The binder covers a stretch of β-sheet and the neighbouring loops on a bacterial DUF3168 domain-containing protein. This surface mixes aromatic and aliphatic side chains with clusters of acidic ones.

Target sequence: MLTRQQHLDAFLALVKAANTGVPDDEVDVWDGEDLTLNPDAAFPHIAVSLDRISNGPPLEAGADTHEATYLYDVLVFTETDDFGDGQTRALTILDALEAHLTTSSIDGRRVRMVGDEELMAAHRGRYCYAQSYAVPALVSR

The starting design is a 66-residue minibinder that meets this surface with helices 1 and 3: HMSTLQIVALLFEKAREAVENGVPEEDLEEIVIEVLDEYVEGYGGDPELTQFYLDPAQWFYRRFRR

Predicted complex (target, then binder):
């Protein structure tokens, strides 16, 4: 069983392993506190956000362990440049993420893609996309 | 001045703070404009650029409000 932080670290490791072509130092966790990115942060970029943990009842009366579902948002940022169209690049990254993540497991539980792929914004060749993933887990107090 | 990514990350933080402080979603545009005025050289109130950053700020806000 994994702690909440260990689970996030495992999901981040899967994102980095997804063969997206995005360097590991351009894959970050955004937690909503003092997000000061490296000034040299560049496109393409991936941000991982733990949106919520939906906790279920204890497995047994009085048990320290319960079912949970981790919901992660994966944010993809791209830009059109001399090497490619930004929208095409974003969709390629999203495909690579889906292919790797949905064939992966964390602590023996399979990652599933949930919801819609969302174009958050597009302007002058810059693109922001989001996709969500759910992972069932056993969590201990 | 900040890059596009730094601005979007700052707006992620600002949207979270806005939800926590009970700021209505309608006030997000003013927050975005203040960030852009401070950190984007030559911004000049460009409505297309404002909307580019407002869209993800609203997306973040709605996710945090859930």
């Amino acid at each position: 069983m994994l702690t909440r932080q260990q689970h996030l670290d495992a999901f981040l490791a899967l994102v980095k392993a997804a063969n997206t072509g995005v360097p590991d130092d351009e894959v970050d966790v955004w937690d909503g506190e003092d997000l000061t990115l490296n000034p040299d942060a560049a496109f393409p970029h991936i941000a991982v956000s733990l949106d919520r943990i939906s906790n279920g009842p204890p497995l047994e009366a009085g048990a320290d362990t319960h079912e949970a579902t981790y919901l992660y948002d994966v944010l993809v940022f791209t830009e059109t440049d001399d090497f490619g169209d930004g929208q095409t690049r974003a969709l390629t990254i999203l495909d690579a993420l889906e292919a790797h993540l949905t064939t992966s497991s964390i602590d023996g539980r399979r990652v599933r893609m949930v919801g819609d792929e969302e174009l958050m914004a597009a302007h002058r060749g810059r693109y922001c996309y989001a996709q969500s993933y759910a992972v069932p887990a056993l969590v201990s107090r | 001045h900040m890059s596009t990514l730094q601005i979007v990350a700052l707006l992620f933080e600002k949207a979270r703070e806005a939800v926590e402080n009970g700021v209505p979603e309608e006030d997000l545009e003013e927050i975005v404009i203040e960030v852009l005025d401070e950190y984007v050289e030559g911004y000049g109130g460009d409505p297309e650029l404002t909307q580019f950053y407002l869209d993800p700020a609203q997306w973040f806000y709605r996710r945090f409000r859930r």

All structures and effects described here come from prediction, not measurement, and may not reflect real binding. Each design alters the parent sequence, meaning the best one so far.

## Design 1: L49Q

Binder L49, in helix 3, only grazes target H123. Could L49Q cost the binder some of its grip?

Result: Yes, the predicted grip loosens sharply, and the change is dropped. The model cannot place the variant reliably. So slight a contact does not explain this; the leucine may support the binder's own fold.

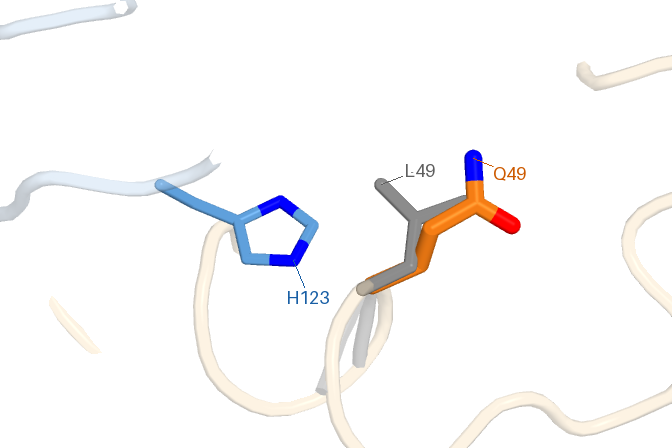
L49Q near target H123, overlaid on the parent's pose, with the old side chain gray, the new one orange and target residues blue. Here and below, any dashes link polar atoms that lie close in one sampled model; the text follows the consensus of the predictions, so the two can differ.

## Design 2: E13R/R63L

Binder E13, in helix 1, rests against target G32 and hydrogen-bonds to the D34 backbone. Binder R63, in helix 3, forms salt bridges with target D51 and D73 and a hydrogen bond with S132. True or false: E13R/R63L strengthens binding.

Result: False; predicted binding gets much weaker, and the parent stays. No dependable pose emerges. Leucine cannot pair with the aspartates, a plausible cause, though this design alone cannot separate the changes.

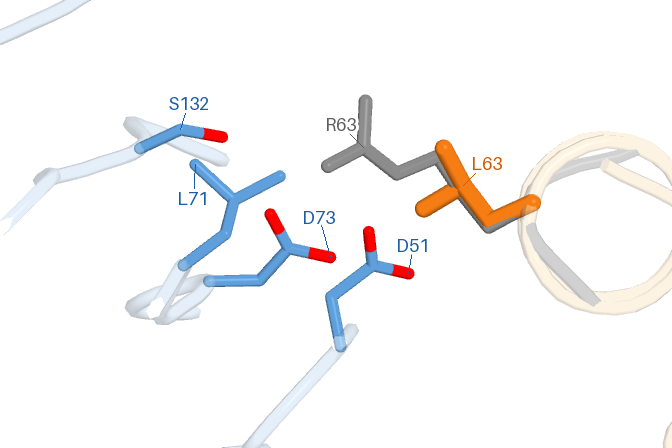
R63L overlaid on the parent's pose, near target D51, L71, D73 and S132.

## Design 3: A9M

Binder A9, in helix 1, lies against target W30. Is A9M worth making?

Result: Probably not; binding is predicted to fall steeply, so alanine stays. Methionine still touches W30, but binder F12, R16 and F52 lose contacts with target S49, D31 and C128, respectively. The binder may sit differently, for reasons the contacts leave unclear.

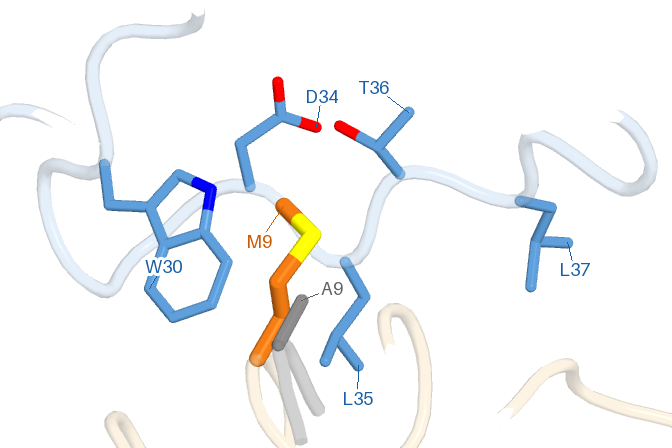
A9M beside target W30 and D34 through L37.

## Design 4: E13R

Binder E13 meets target G32 and the D34 backbone. What happens to binding with E13R alone?

Result: It is predicted to improve, and this becomes the parent sequence. R13 lies against target E33, while binder R63 gains a backbone hydrogen bond with target R52. Despite lost contacts at target D31 and G32, removing a negative charge beside this acidic loop probably helps. The result also points to R63L as the damaging change in design 2.

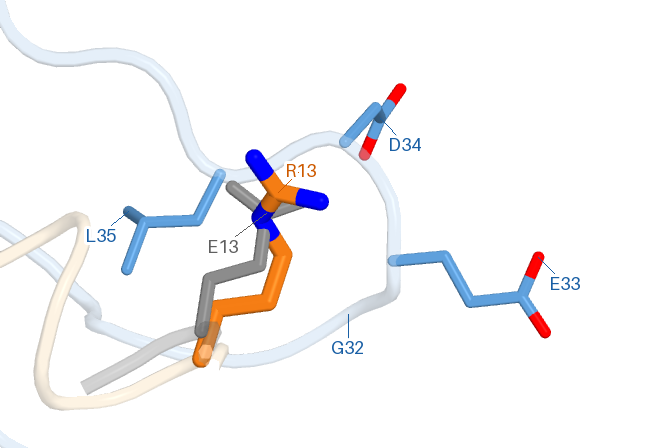
E13R beside the target loop from G32 to L35.

## Design 5: F12V/F52L

Binder F12, in helix 1, contacts target W30 and S49. Binder F52, in helix 3, nestles against target A121, H123, R126 and C128. Should F12V/F52L bind better or worse than the parent sequence?

Result: Worse; predicted binding drops greatly, and both phenylalanines stay. The binding pose becomes uncertain. Smaller side chains probably leave gaps where the rings sat, but the cost of each is unknown.

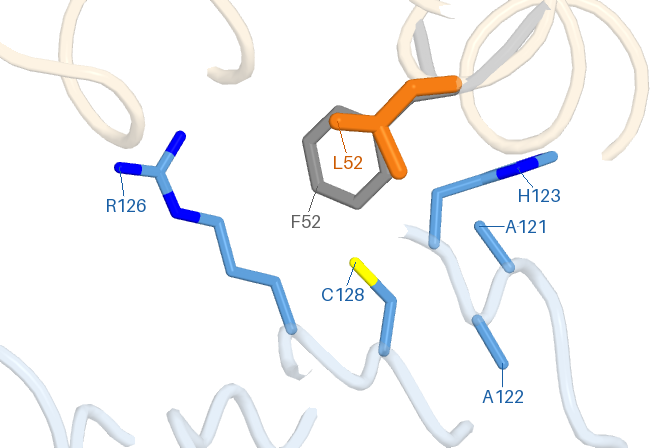
F52L overlaid on the parent's pose, near target A121, A122, H123, R126 and C128.

## Design 6: F12L/D55W

Binder F12 sits against target W30 and S49, while binder D55, in helix 3, brushes target M120 and A121. With F12L/D55W, is binding tightened or loosened?

Result: Loosened considerably, by the model's account, so neither change is kept. L12 touches target W30 and G32 but not S49, and W55 presses against M120 and A121. Binder W59 loses its hydrogen bond to target E118, and contacts with target A42 and C128 disappear. Either change could be disturbing the fit.

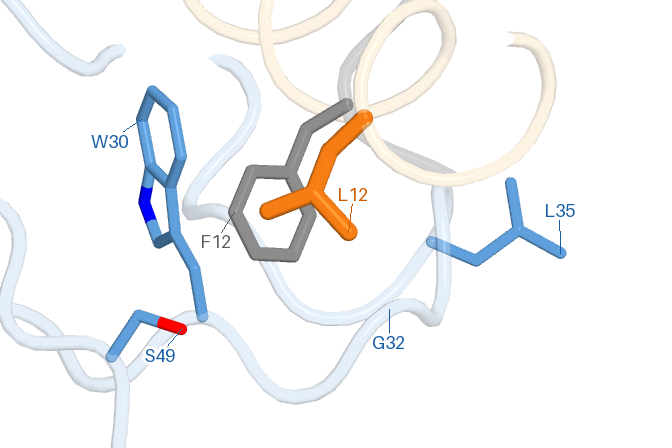
F12L with target W30, G32, L35 and S49.

## Design 7: R63N

Binder R63 pairs with target D51 and D73 and hydrogen-bonds with S132 and, through backbone, R52. Could R63N weaken the binder's hold?

Result: Yes, the predicted hold weakens drastically, and arginine stays. No trustworthy pose is found. Asparagine is polar but short and neutral, which, together with R63L, suggests this site needs reach and positive charge.

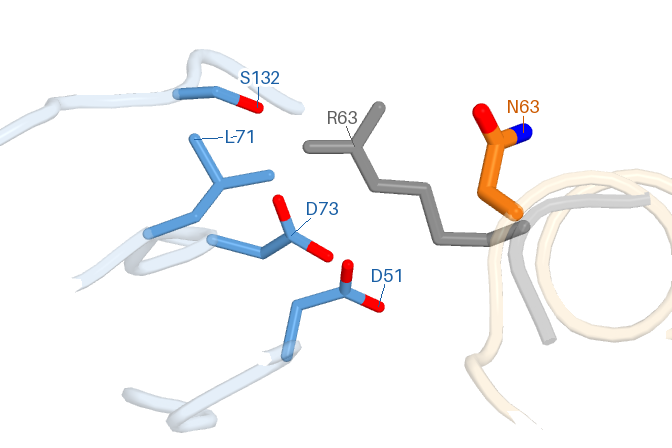
R63N overlaid on the parent's pose, near target D51, L71, D73 and S132.

## Design 8: F64M

Binder F64, in helix 3, makes glancing contact with target D51. True or false: F64M strengthens binding.

Result: False; binding is computed to weaken, and the parent stays. M64 has no lasting target contact. Binder L49 settles against target H123, but contacts with target P39 and C128 are lost. The ring may help position the helices.

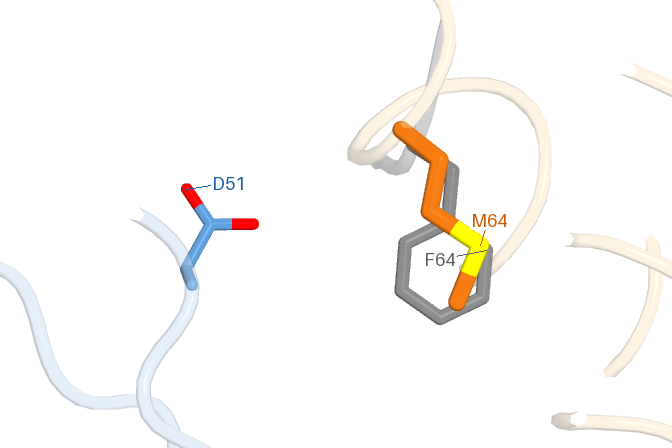
F64M near target D51.

## Design 9: V8E/E48D

Binder V8, in helix 1, lies against target W30 and F77; binder E48, in helix 3, just reaches target H123. Is V8E/E48D worthwhile?

Result: Probably not; a large fall in binding is predicted, and both changes are discarded. The model finds no settled pose. Burying a charge against aromatic rings is the likelier problem, although E48D is not tested alone.

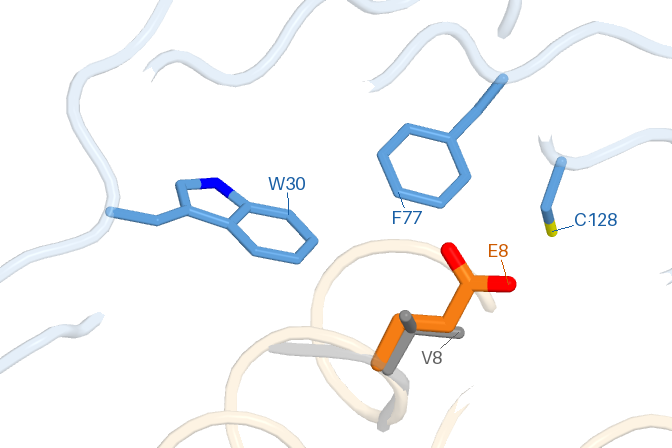
V8E overlaid on the parent's pose, near target W30, F77 and C128.

## Design 10: F12L/F52L

Binder F12 touches target W30 and S49, and binder F52 touches target A121, H123, R126 and C128. What happens to binding with F12L/F52L?

Result: Predicted binding gets far weaker, so the parent stays. Again the pose is unreliable. Leucine preserves hydrophobicity, so a ring's size or flat shape probably matters at one or both positions.

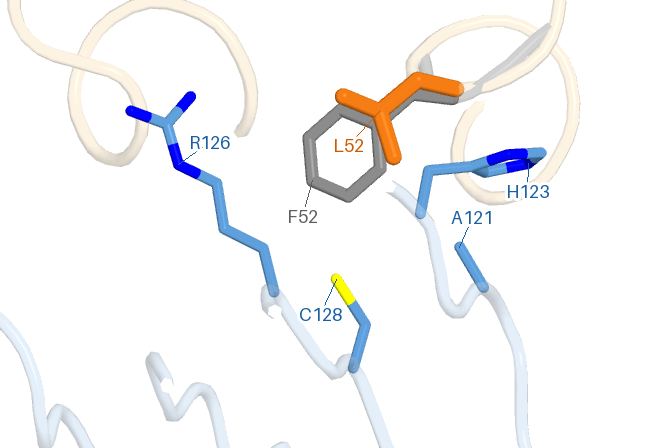
F52L overlaid on the parent's pose, near target A121, H123, R126 and C128.

## Design 11: E48M/Q51R

In binder helix 3, E48 skims target H123 and Q51 has no consistent target contact. Would E48M/Q51R bind better or worse than the parent sequence?

Result: Much worse, according to the prediction, and neither change is kept. The variant cannot be placed with confidence. The sparse contacts do not explain this, though both changes add positive net charge near target R124.

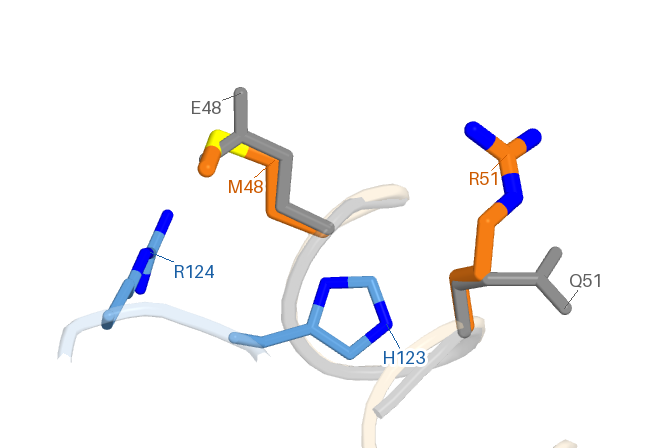
E48M/Q51R overlaid on the parent's pose, near target H123 and R124.

## Design 12: R13Y

Binder R13 rests on target E33. With R13Y, is binding tightened or loosened?

Result: Seemingly neither in the model, so arginine stays. Y13 lies against target G32 and E33. Since a neutral ring does about as well, the gain from E13R probably owes more to removing the acid than to adding a positive charge.

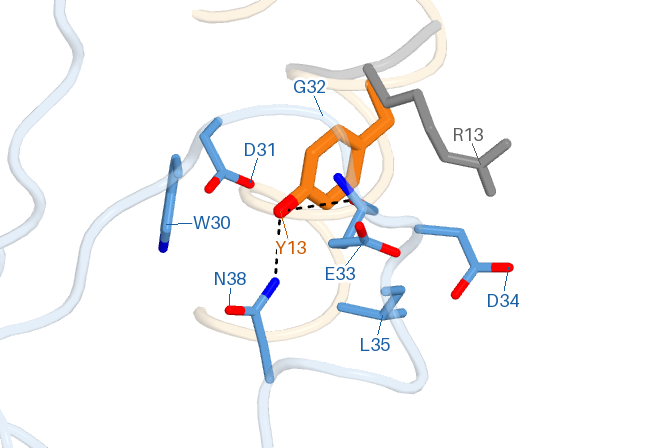
R13Y beside target W30 through L35 and N38.

## Design 13: Q6E

Binder Q6, in helix 1, contacts target P39. Could Q6E cost the binder some grip?

Result: No, the predicted grip stays about as before, and the parent is retained. E6 only brushes target L37 and P39, suggesting a peripheral position where the charge can stay in water.

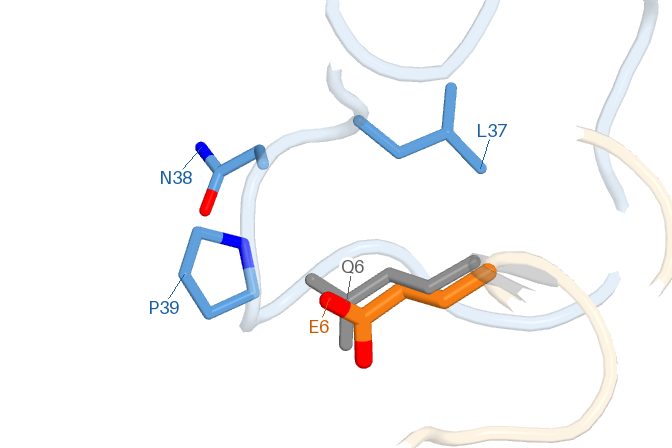
Q6E near target L37, N38 and P39.

## Design 14: S3N/V8I

Binder S3, in the loop before helix 1, has no persistent target contact, while binder V8 meets target W30 and F77. True or false: S3N/V8I strengthens binding.

Result: True, predicted binding improves, and both changes enter the parent sequence. N3 hydrogen-bonds to the backbone of target P39 and A41. I8 keeps valine's aromatic partners and may fill the space more fully. Either or both could supply the gain.

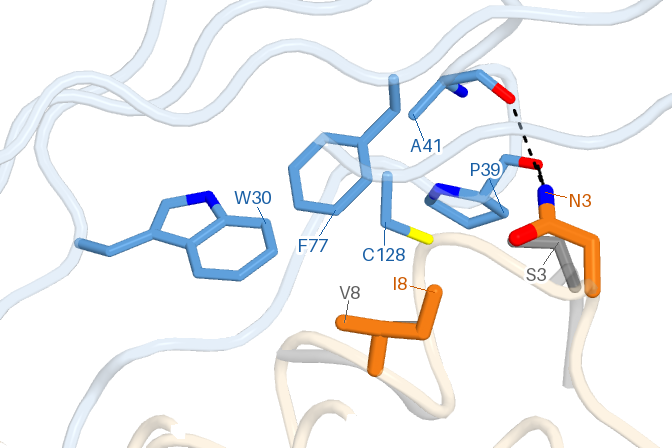
S3N/V8I with target W30, P39, A41, F77 and C128.

## Design 15: F12Q

Binder F12 now contacts target W30, L35 and S49. Is F12Q worth a try?

Result: Probably not; binding is predicted to fall sharply, and phenylalanine stays. No convincing pose remains. This single change shows that the position matters in itself, probably because a broad nonpolar ring suits W30 and L35.

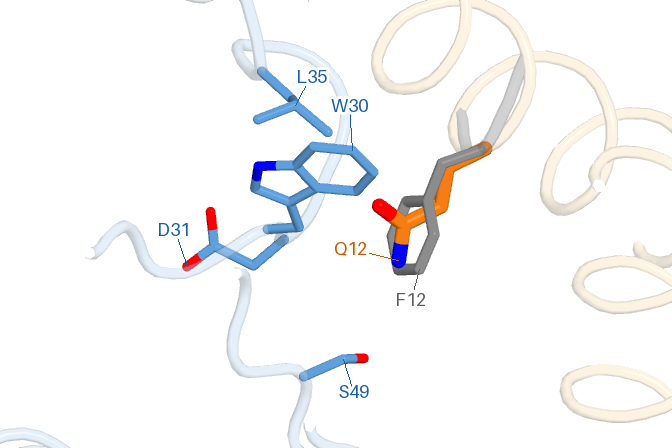
F12Q overlaid on the parent's pose, near target W30, D31, L35 and S49.

## Design 16: I7V/P56L

Binder I7, in helix 1, makes no regular target contact; binder P56, in helix 3, touches target M120. What happens to binding with I7V/P56L?

Result: It improves in the prediction, and this becomes the parent sequence. V7 stays clear of the target, while L56 reaches M120, A121 and C128, although some contacts with target R52, D73 and R126 lapse. Leucine plausibly covers this nonpolar patch better and suits a helix better than proline, but its effect is not isolated.

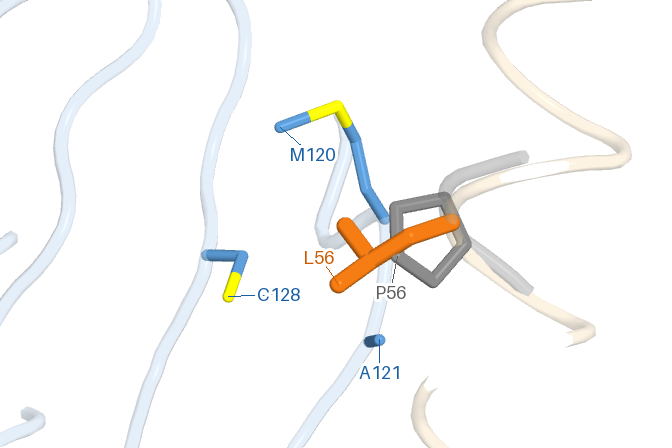
P56L against target M120, A121 and C128.

## Design 17: A9V/D55M

Binder A9 now touches target W30, L35 and L37, and binder D55 grazes target M120 and A121. Should A9V/D55M bind better or worse than the parent sequence?

Result: Worse; predicted binding drops, and the parent stays. V9 keeps alanine's partners and M55 lies against target A121, but binder F12 loses target L35. That loss may contribute, though it cannot be assigned to either change.

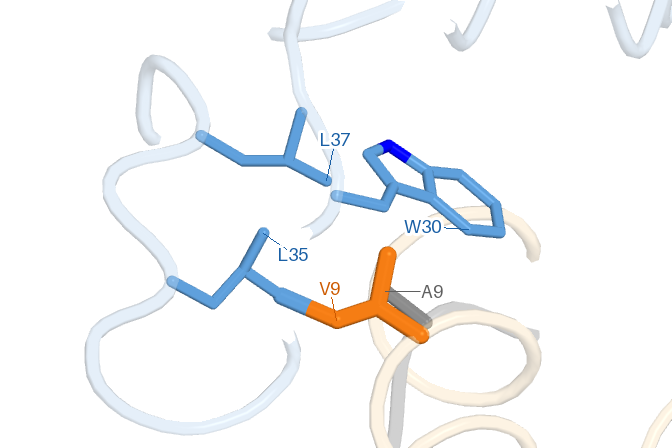
A9V with target W30, L35 and L37.

## Design 18: L56Q/R66K

Binder L56 covers target M120, A121 and C128. The binder's terminal R66 forms a salt bridge with target D51 and a backbone hydrogen bond with the like-charged target R52. With L56Q/R66K, is binding tightened or loosened?

Result: Loosened, as modelled, so both changes are dropped. Q56 loses M120, and K66 gives up the salt bridge and hardly reaches R52, though binder R63 regains its backbone bond there. Poorer nonpolar packing and the lost charge pair could each contribute.

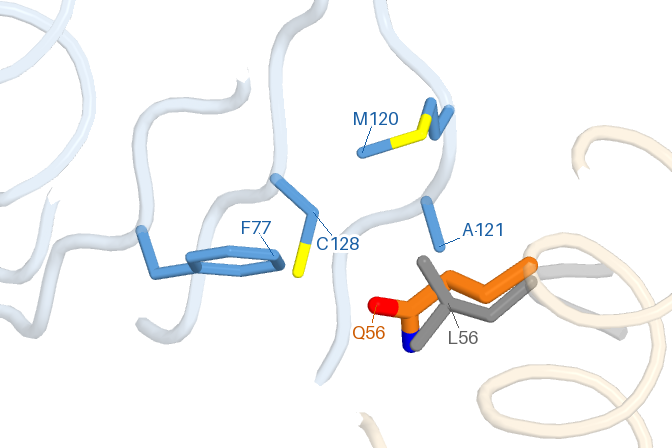
L56Q near target F77, M120, A121 and C128.

## Design 19: A9Y

Binder A9 sits against target W30, L35 and L37. Could A9Y cost the binder some of its hold?

Result: No, the predicted hold is essentially unchanged, and alanine stays. Y9 contacts target W30, D34, T36 and L37 and hydrogen-bonds to the D34 backbone. Binder Q6 and R13 gain loop contacts, while F12 loses target L35. Gains and losses may cancel, and size alone evidently does not explain the A9M result.

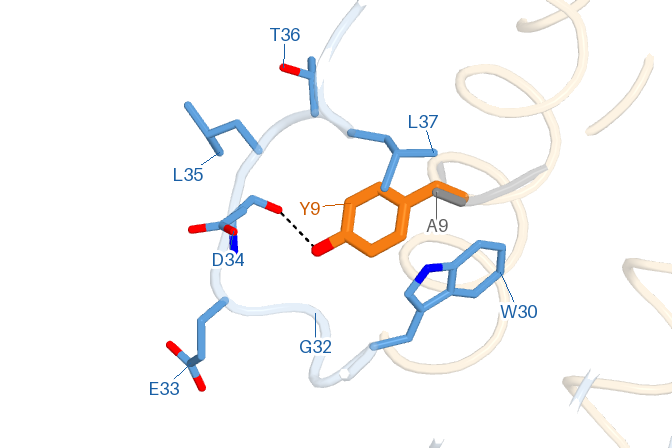
A9Y beside target W30 and G32 through L37.

## What the predictions favor

The best design is design 16, which carries S3N/I7V/V8I/E13R/P56L. It has a confidently modelled interface and is predicted to bind far better than the start.

Final sequence: HMNTLQVIALLFRKAREAVENGVPEEDLEEIVIEVLDEYVEGYGGDPELTQFYLDLAQWFYRRFRR

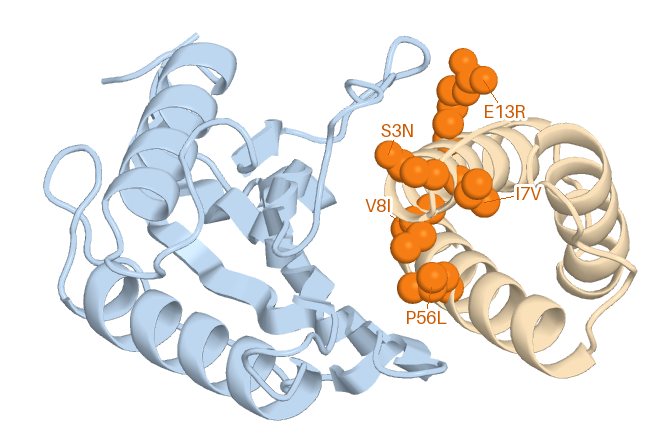
The final complex, with the target pale blue, the binder pale orange and side chains that differ from the start as orange spheres.

On binder helix 1, the predictions favor nonpolar packing around target W30 and F77, with isoleucine at position 8 and phenylalanine at 12. Alanine suffices at 9, and arginine or tyrosine suits 13. Binder N3 adds hydrogen bonds to the target backbone.

On helix 3, they favor F52 and L56 over the target patch around A121 and C128, and R63 against target D51 and D73, with the terminal R66 also pairing with D51. Binder T4, L5 and W59 contact the target too, but are never varied. Support for N3, I8, F52, L56 and R66 comes only from paired changes.

The predictions argue against an acid at binder position 13 and probably 8, smaller or polar replacements for F12, methionine at 9, and neutral residues at 63. They also favor keeping binder L49 and F64, whose replacement lowers predicted binding even though they scarcely touch the target.